Engineer: The target is ribosome maturation factor RimM from Ferroacidibacillus organovorans: MIAVGLIHGTHGLNGELKVESRTDFPDLRFVPGSRLFLLKKNIQDEGLAIPVVVEAASVYKRGYLLSFVGYRSITAVETWQGGTLKVPESEMPKLPEGEYYIRDLLECHVYDEMDNRIGVVTNVLTPGANDVYEVKADDGKLLLIPAIKECILSVEPDKKRMTIHVMPGLFDES

The starting nanobody, numbered sequentially along its chain, is: QVQLQESGGGLVQAGGSLRLSCAASGSISSDNLVGWYRQAPGKQREFVAISRRGATASAGSVKGRFTISRDNAKNTVYLQMNSLEPEDTAVYYCNVNINKVDYWGQGTQVTVSA

Backbone model:
């Protein structure tokens, strides 16, 4: 499970909770009907997480106020202070074809189209025109790979594998 | 906060050379990704060359002809363009990425006549 929010405390008497976002997609997670899992403070076993559904959500100061279906009093939710809101990894937003989460690209093993191993992705840089993948080559050199269709032939995130087309002179050794 | 100013563009005959310069108003270090991009009329902005920490990469269409370089003491990025072809005609933009913020110059026109 992946953390999407941290519960800082209660607000009012009607079961509202102050939540700090831990996700890049708060507008997806903190909306009525969103299904989340609450893990109480100091509980490590995710099997003990409480399934909850967002009833109401609003922006509050630097975070959010959330209430949950069936939990409408301060007494119902006061023990949730310091807890974490989580989602299964399978519920991460789908990206358009050819786009990937940075965490899925990091540590990918990089191969050319002849199946020769090049190295491992160690950094993803996001200039506005196209992403750039930094690869630590097996010989220790730093390589820059522009994330354009001409260069990136495939990415298999669940196998941590990336295949690139090495254009003539893409990696200038001089 | 950082301003970039390109220079060195102009009109040149095919087979000629130009050197573009990009002066930054703030400090650039080797940790900052720098690059050159270009946009021909009616086309999207496309990758030309990038550099970080001594590594470089360039587009296949300019391989062996264009070389990105930098002088961090002068806060300047260069693009040496040799063996120019008419299809290299475009507005060339300098890009510097600092702390995940992109800074772009206003561009310099390069025109290559047959």
């Amino acid at each position: 499970m992946i953390a999407v929010g941290l519960i800082h405390g209660t607000h009012g008497l009607n079961g509202e909770l102050k939540v700090e976002s831990r996700t890049d997609f708060p507008d997806l997670r903190f909306v009525p009907g969103s299904r989340l899992f609450l893990l109480k403070k100091n509980i490590q076993d995710e099997g003990l997480a409480i399934p909850v559904v967002v009833e109401a959500a609003s922006v509050y100061k630097r975070g959010y106020l959330l209430s949950f279906v069936g939990y409408r009093s301060i007494t119902a939710v006061e023990t949730w202070q310091g807890g974490t809101l989580k989602v299964p990894e399978s519920e991460m937003p789908k990206l358009p074809e050819g786009e990937y989460y940075i965490r899925d690209l990091l540590e990918c093993h990089v191969y050319d189209e002849m199946d020769n191993r090049i190295g491992v992705v160690t950094n993803v840089l996001t200039p506005g025109a196209n992403d750039v993948y930094e690869v630590k080559a097996d010989d220790g050199k730093l390589l820059l790979i522009p994330a354009i269709k001409e260069c990136i032939l495939s990415v298999e995130p669940d196998k941590k594998r990336m295949t690139i087309h090495v254009m003539p002179g893409l990696f200038d050794e001089s | 906060q950082v301003q970039l100013q390109e220079s060195g563009g102009g009109l040149v005959q095919a087979g000629g050379s130009l050197r573009l310069s990009c002066a930054a108003s703030g400090s650039i270090s080797s940790d900052n990704l720098v690059g050159w991009y270009r946009q021909a009329p009616g086309k999207q902005r496309e990758f030309v060359a990038i550099s970080r920490r001594g590594a470089t990469a360039s587009a296949g269409s300019v391989k062996g002809r264009f070389t990105i370089s930098r002088d961090n003491a002068k806060n300047t990025v260069y693009l040496q363009m040799n063996s120019l072809e008419p299809e290299d005609t475009a507005v060339y933009y300098c890009n510097v990425n600092i702390n995940k913020v992109d800074y772009w110059g206003q561009g310099t026109q390069v025109t290559v006549s047959a």

Analyst: All structures and binding outcomes here are computed predictions, and none comes from an assay.

Engineer: What does L to W at position 33, in the binder's CDR1, do?

Analyst: Predicted affinity falls, so the starting design stays as the template. L33 rests against target L125, P127 and V132, while W33 keeps only L125 and P127. Other contacts shift too: binder F47 gains target N130, for example, but binder I50 and R52 lose target L144. The bulky ring may disturb how the surfaces fit.

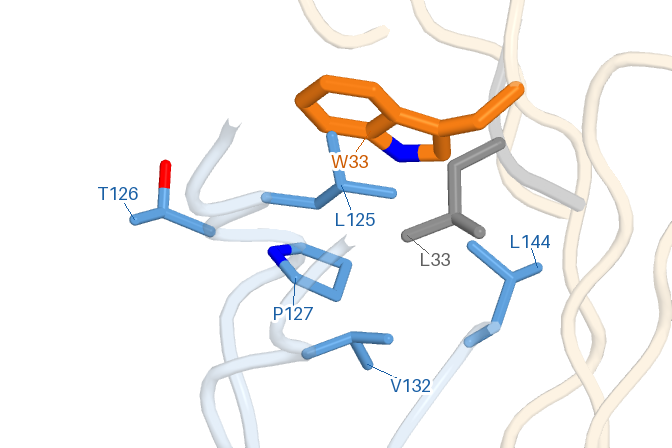
L to W at position 33, with the old side chain gray, the new one orange, and target residues including L125, P127 and V132 blue. These views use one predicted model apiece and draw its polar contacts as dashes; the text counts only contacts that most of the models share.

Engineer: How about R to N at position 52 together with S to D at position 58, both in CDR2?

Analyst: That mutant is a poorer predicted binder and is dropped. R52 forms a salt bridge with target E134 and lies against L144. N52 keeps L144 but offers E134 a neutral hydrogen bond, while binder R53 takes up the salt bridge. D58, like the serine, only grazes the target loop from M167 to L170. Either mutation could be responsible.

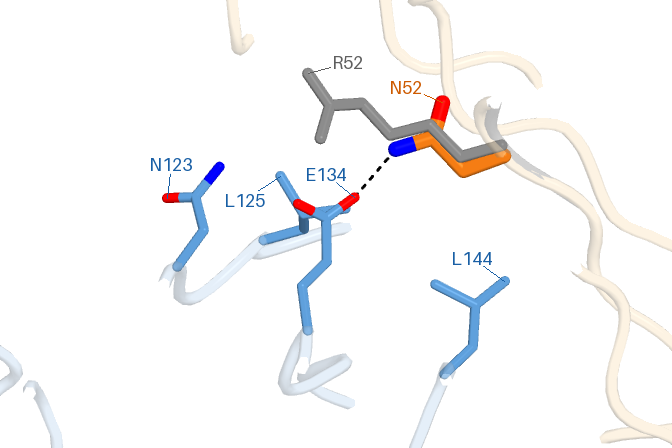
R to N at position 52, with target N123, L125, E134 and L144.

Engineer: And A to P at position 57, in CDR2?

Analyst: It is predicted to bind worse, so alanine stays. Both residues contact target L144, but binder A55 loses target L142 and binder K63 loses target G169. A backbone hydrogen bond does appear between binder G54 and target S174. Proline restricts the backbone and may bend CDR2 into a less suitable shape.

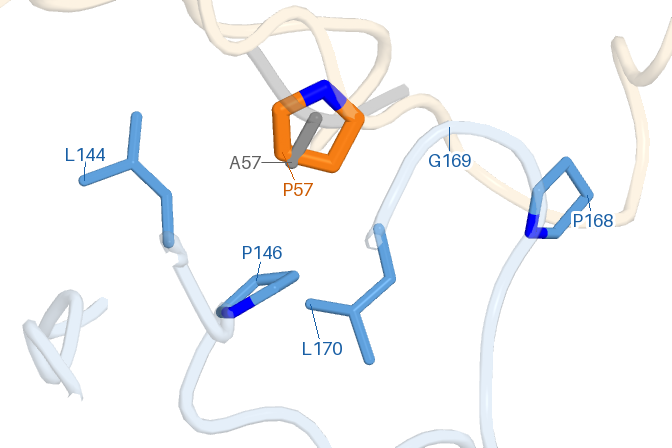
A to P at position 57, with target L144, P146 and P168 to L170.

Engineer: What about L to K at position 33 plus N to K at position 97, in CDR3?

Analyst: Predicted affinity is far lower, and neither is kept. In the template, L33 covers the hydrophobic patch of target L125, P127 and V132, and N97 skims T126 and P127. The mutant cannot be placed reliably on the target, so its contacts are unknown. Burying charge against that patch is plausibly costly, though the two lysines cannot be judged separately.

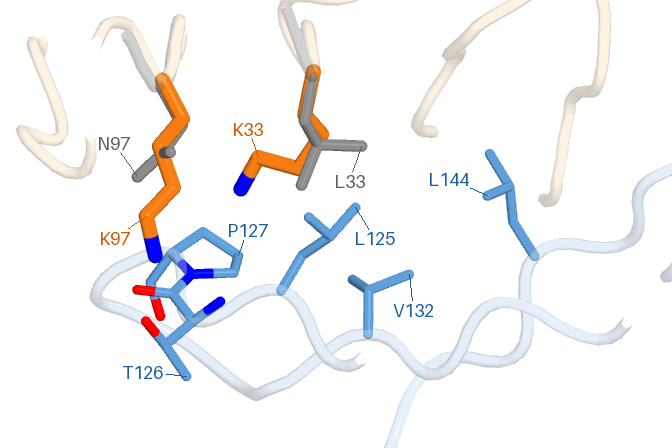
L to K at position 33 and N to K at position 97, laid onto the template's pose beside target L125, T126, P127 and V132.

Engineer: How does D to Y at position 102, in CDR3, fare?

Analyst: Predicted affinity is about the same, and D102 stays. The aspartate sits against target P127 and hydrogen bonds to the backbone of G128. Tyrosine bonds to the backbone of T126 instead and lies against T126 and P127. One way of holding this target loop seems about as good as the other.

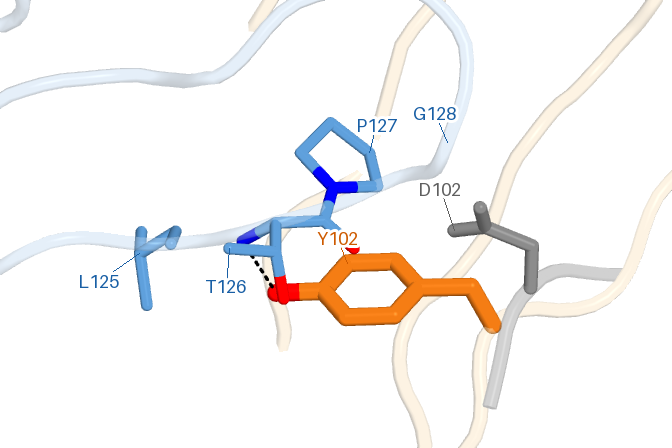
D to Y at position 102, with target L125 to G128.

Engineer: What happens with S to T at position 51, in CDR2?

Analyst: The mutant is predicted to bind about as well as the template, which keeps its serine. Either residue only brushes target L144, so the extra methyl group probably has little to engage.

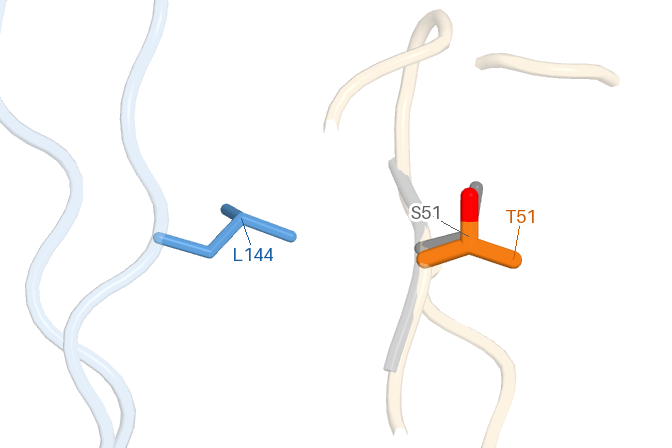
S to T at position 51, with target L144.

Engineer: And S to G at position 58?

Analyst: Predicted affinity rises, and this mutant becomes the template. S58 has only glancing contact with target M167, G169 and L170, whereas G58 makes a backbone-to-backbone hydrogen bond with L170. Binder K63 loses its contact with target G169. Having no side chain probably lets the backbone come close enough, or turn suitably, to form the bond.

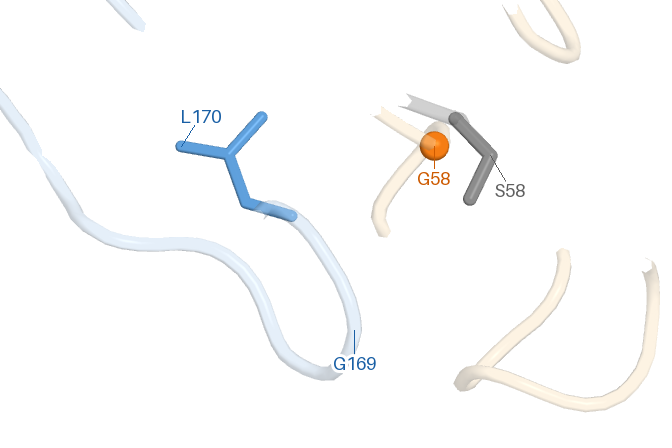
S to G at position 58, with target G169 and L170.

Engineer: From there, what does G to A at position 58 do?

Analyst: It gives a poorer predicted binder, so G58 stays. The backbone hydrogen bond to target L170 disappears, and alanine hardly meets M167 and L170. Even a methyl group appears to interfere with the backbone pairing.

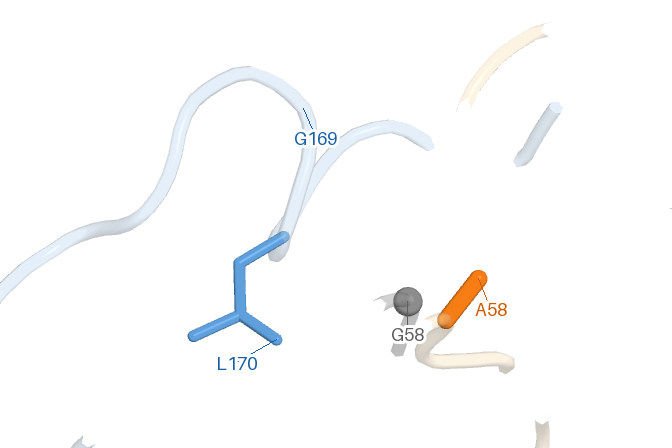
G to A at position 58, with target G169 and L170.

Engineer: What about G to F at position 58?

Analyst: Predicted affinity is lower, and the template is unchanged. F58 also loses the bond to target L170 and only skims L170 and D172. Binder T56 gains hydrogen bonding to the backbone of target D172, and binder W104 reaches target G128, but these apparently do not make up the loss.

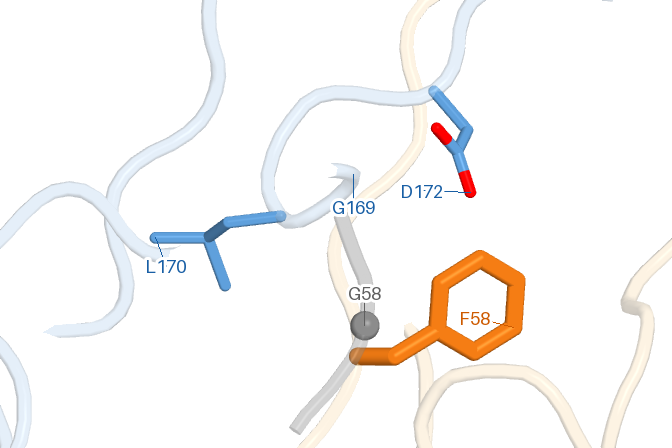
G to F at position 58, with target G169, L170 and D172.

Engineer: How about R to K at position 53, in CDR2?

Analyst: Predicted affinity holds about level, and R53 stays. Both side chains lean on target L142. Each has a long aliphatic stem ending in a positive charge, which may be why they are interchangeable here.

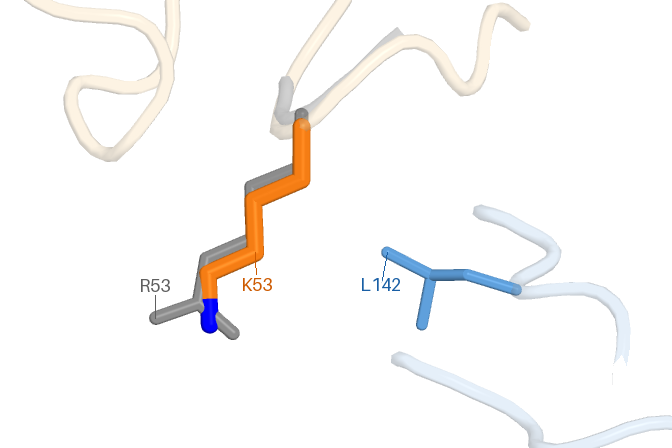
R to K at position 53, with target L142.

Engineer: What comes of N to D at position 32, in CDR1, with A to G at position 59, in CDR2?

Analyst: This mutant is predicted to bind better, and both mutations join G58 in the template. Position 32 has no lasting target contact either way, and position 59 only brushes target M167 and P168 before and after. In the binder's framework, however, Y37 gains target N130 and F47 gains target I148. The binder may settle a little differently, but the mutated residues' own contacts do not explain the gain, and neither can be credited alone.

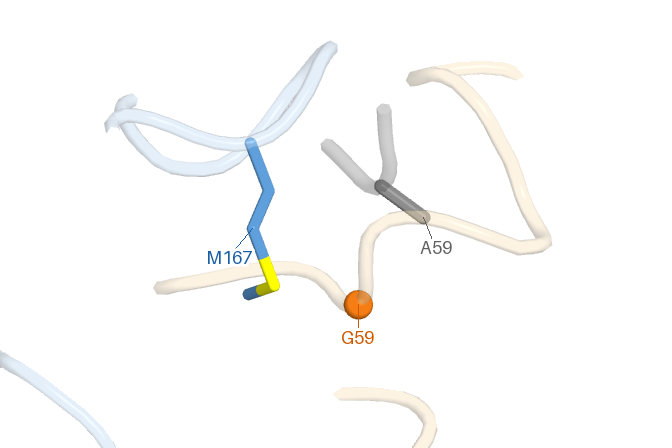
A to G at position 59, with target M167.

Engineer: What does R to K at position 53 do on this template?

Analyst: Predicted affinity is again essentially unchanged, so arginine remains. Lysine preserves the contact with target L142. Binder L33 loses touch with target L125, at no evident cost.

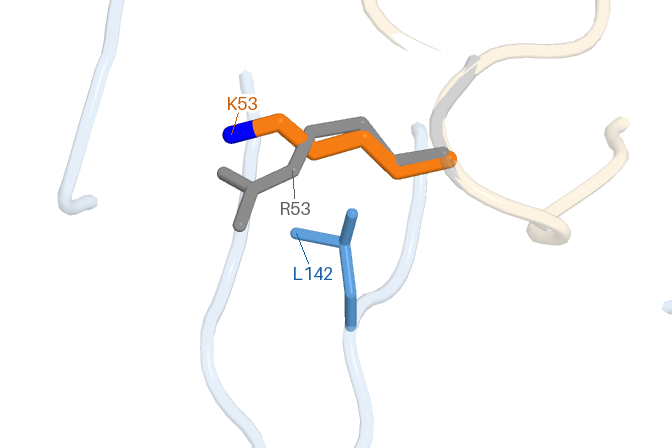
R to K at position 53 on the updated template, with target L142.

Engineer: And G to V at position 58?

Analyst: Predicted affinity falls steeply, and glycine is retained. V58 loses the backbone bond to target L170 and just grazes G169. Binder K63 regains target G169, while binder Y37 loses target N130. Serine, alanine, phenylalanine and valine all lack glycine's bond, which suggests that a side chain here obstructs it. Valine's branching next to the backbone may be especially awkward.

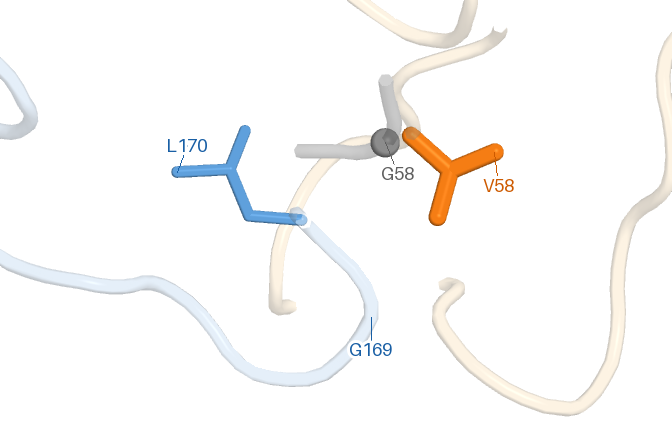
G to V at position 58, with target G169 and L170.

Engineer: How does A to L at position 55, in CDR2, turn out?

Analyst: The mutant is predicted to bind worse and is set aside. Leucine contacts target L142 and L144, just as alanine does. Binder R52, though, picks up target L125 and stops packing against E134 and L144, while binder L33 loses L125. The larger side chain seems to displace its neighbors without finding a new partner.

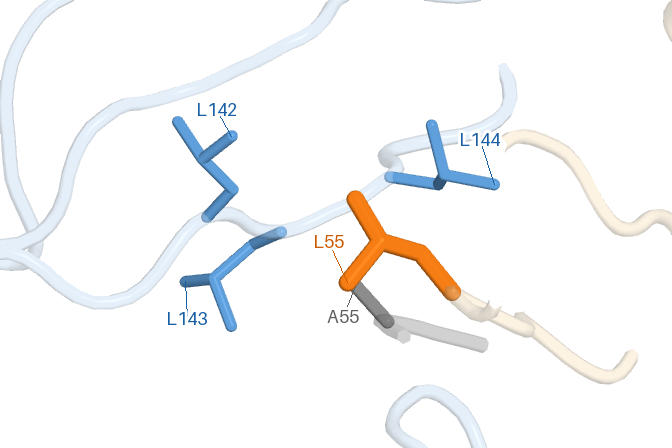
A to L at position 55, with target L142, L143 and L144.

Engineer: What about N to W at position 97?

Analyst: It is a better predicted binder and becomes the template. In the preceding template N97 rests against target P127, while W97 spreads across L125, T126 and P127. The broad indole ring probably covers this largely nonpolar surface more fully than a small polar amide can.

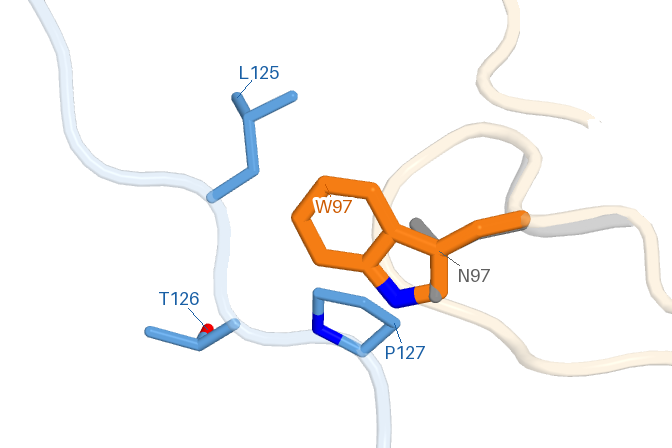
N to W at position 97, with target L125, T126 and P127.

Engineer: Which design is best overall?

Analyst: That one, with a confidently modelled interface and far higher predicted affinity than the start. It carries N to D at position 32, S to G at position 58, A to G at position 59 and N to W at position 97.

Its sequence is: QVQLQESGGGLVQAGGSLRLSCAASGSISSDDLVGWYRQAPGKQREFVAISRRGATAGGGSVKGRFTISRDNAKNTVYLQMNSLEPEDTAVYYCNVWINKVDYWGQGTQVTVSA

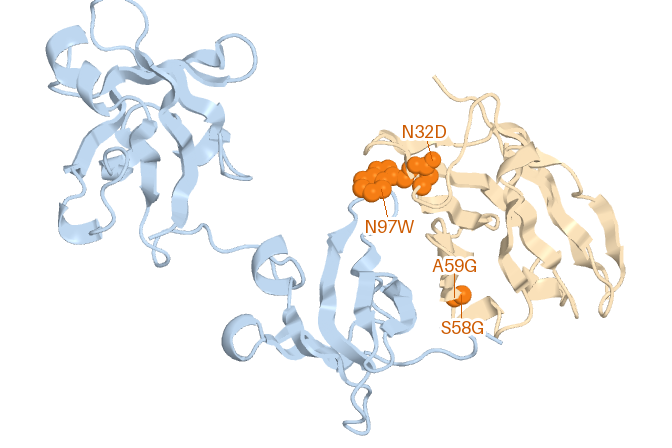
The whole final complex, with the target pale blue, the binder pale orange and the side chains that differ from the start as orange spheres.

Engineer: So what does this target want from a binder?

Analyst: The predictions favor nonpolar cover for target L125, P127 and V132, supplied by leucine at binder position 33 and tryptophan at 97. They also favor glycine at 58, whose backbone pairs with target L170. D32 and G59 are favored as a pair, for unclear reasons.

Binder I50, A55 and A57 meet the hydrophobic surface around target L144, and binder R52 supplies a positive charge for target E134. The framework aromatics Y37, F47 and W104 together cover target A129, N130, P146 and I148, though neither they nor I50 are tested by mutation. There is latitude for S or T at binder position 51, R or K at 53, and D or Y at 102.

The predictions argue against a side chain at 58, especially valine, and against tryptophan at 33, leucine at 55 and proline at 57. They also disfavor N52 combined with D58 and, strongly, lysines at both 33 and 97.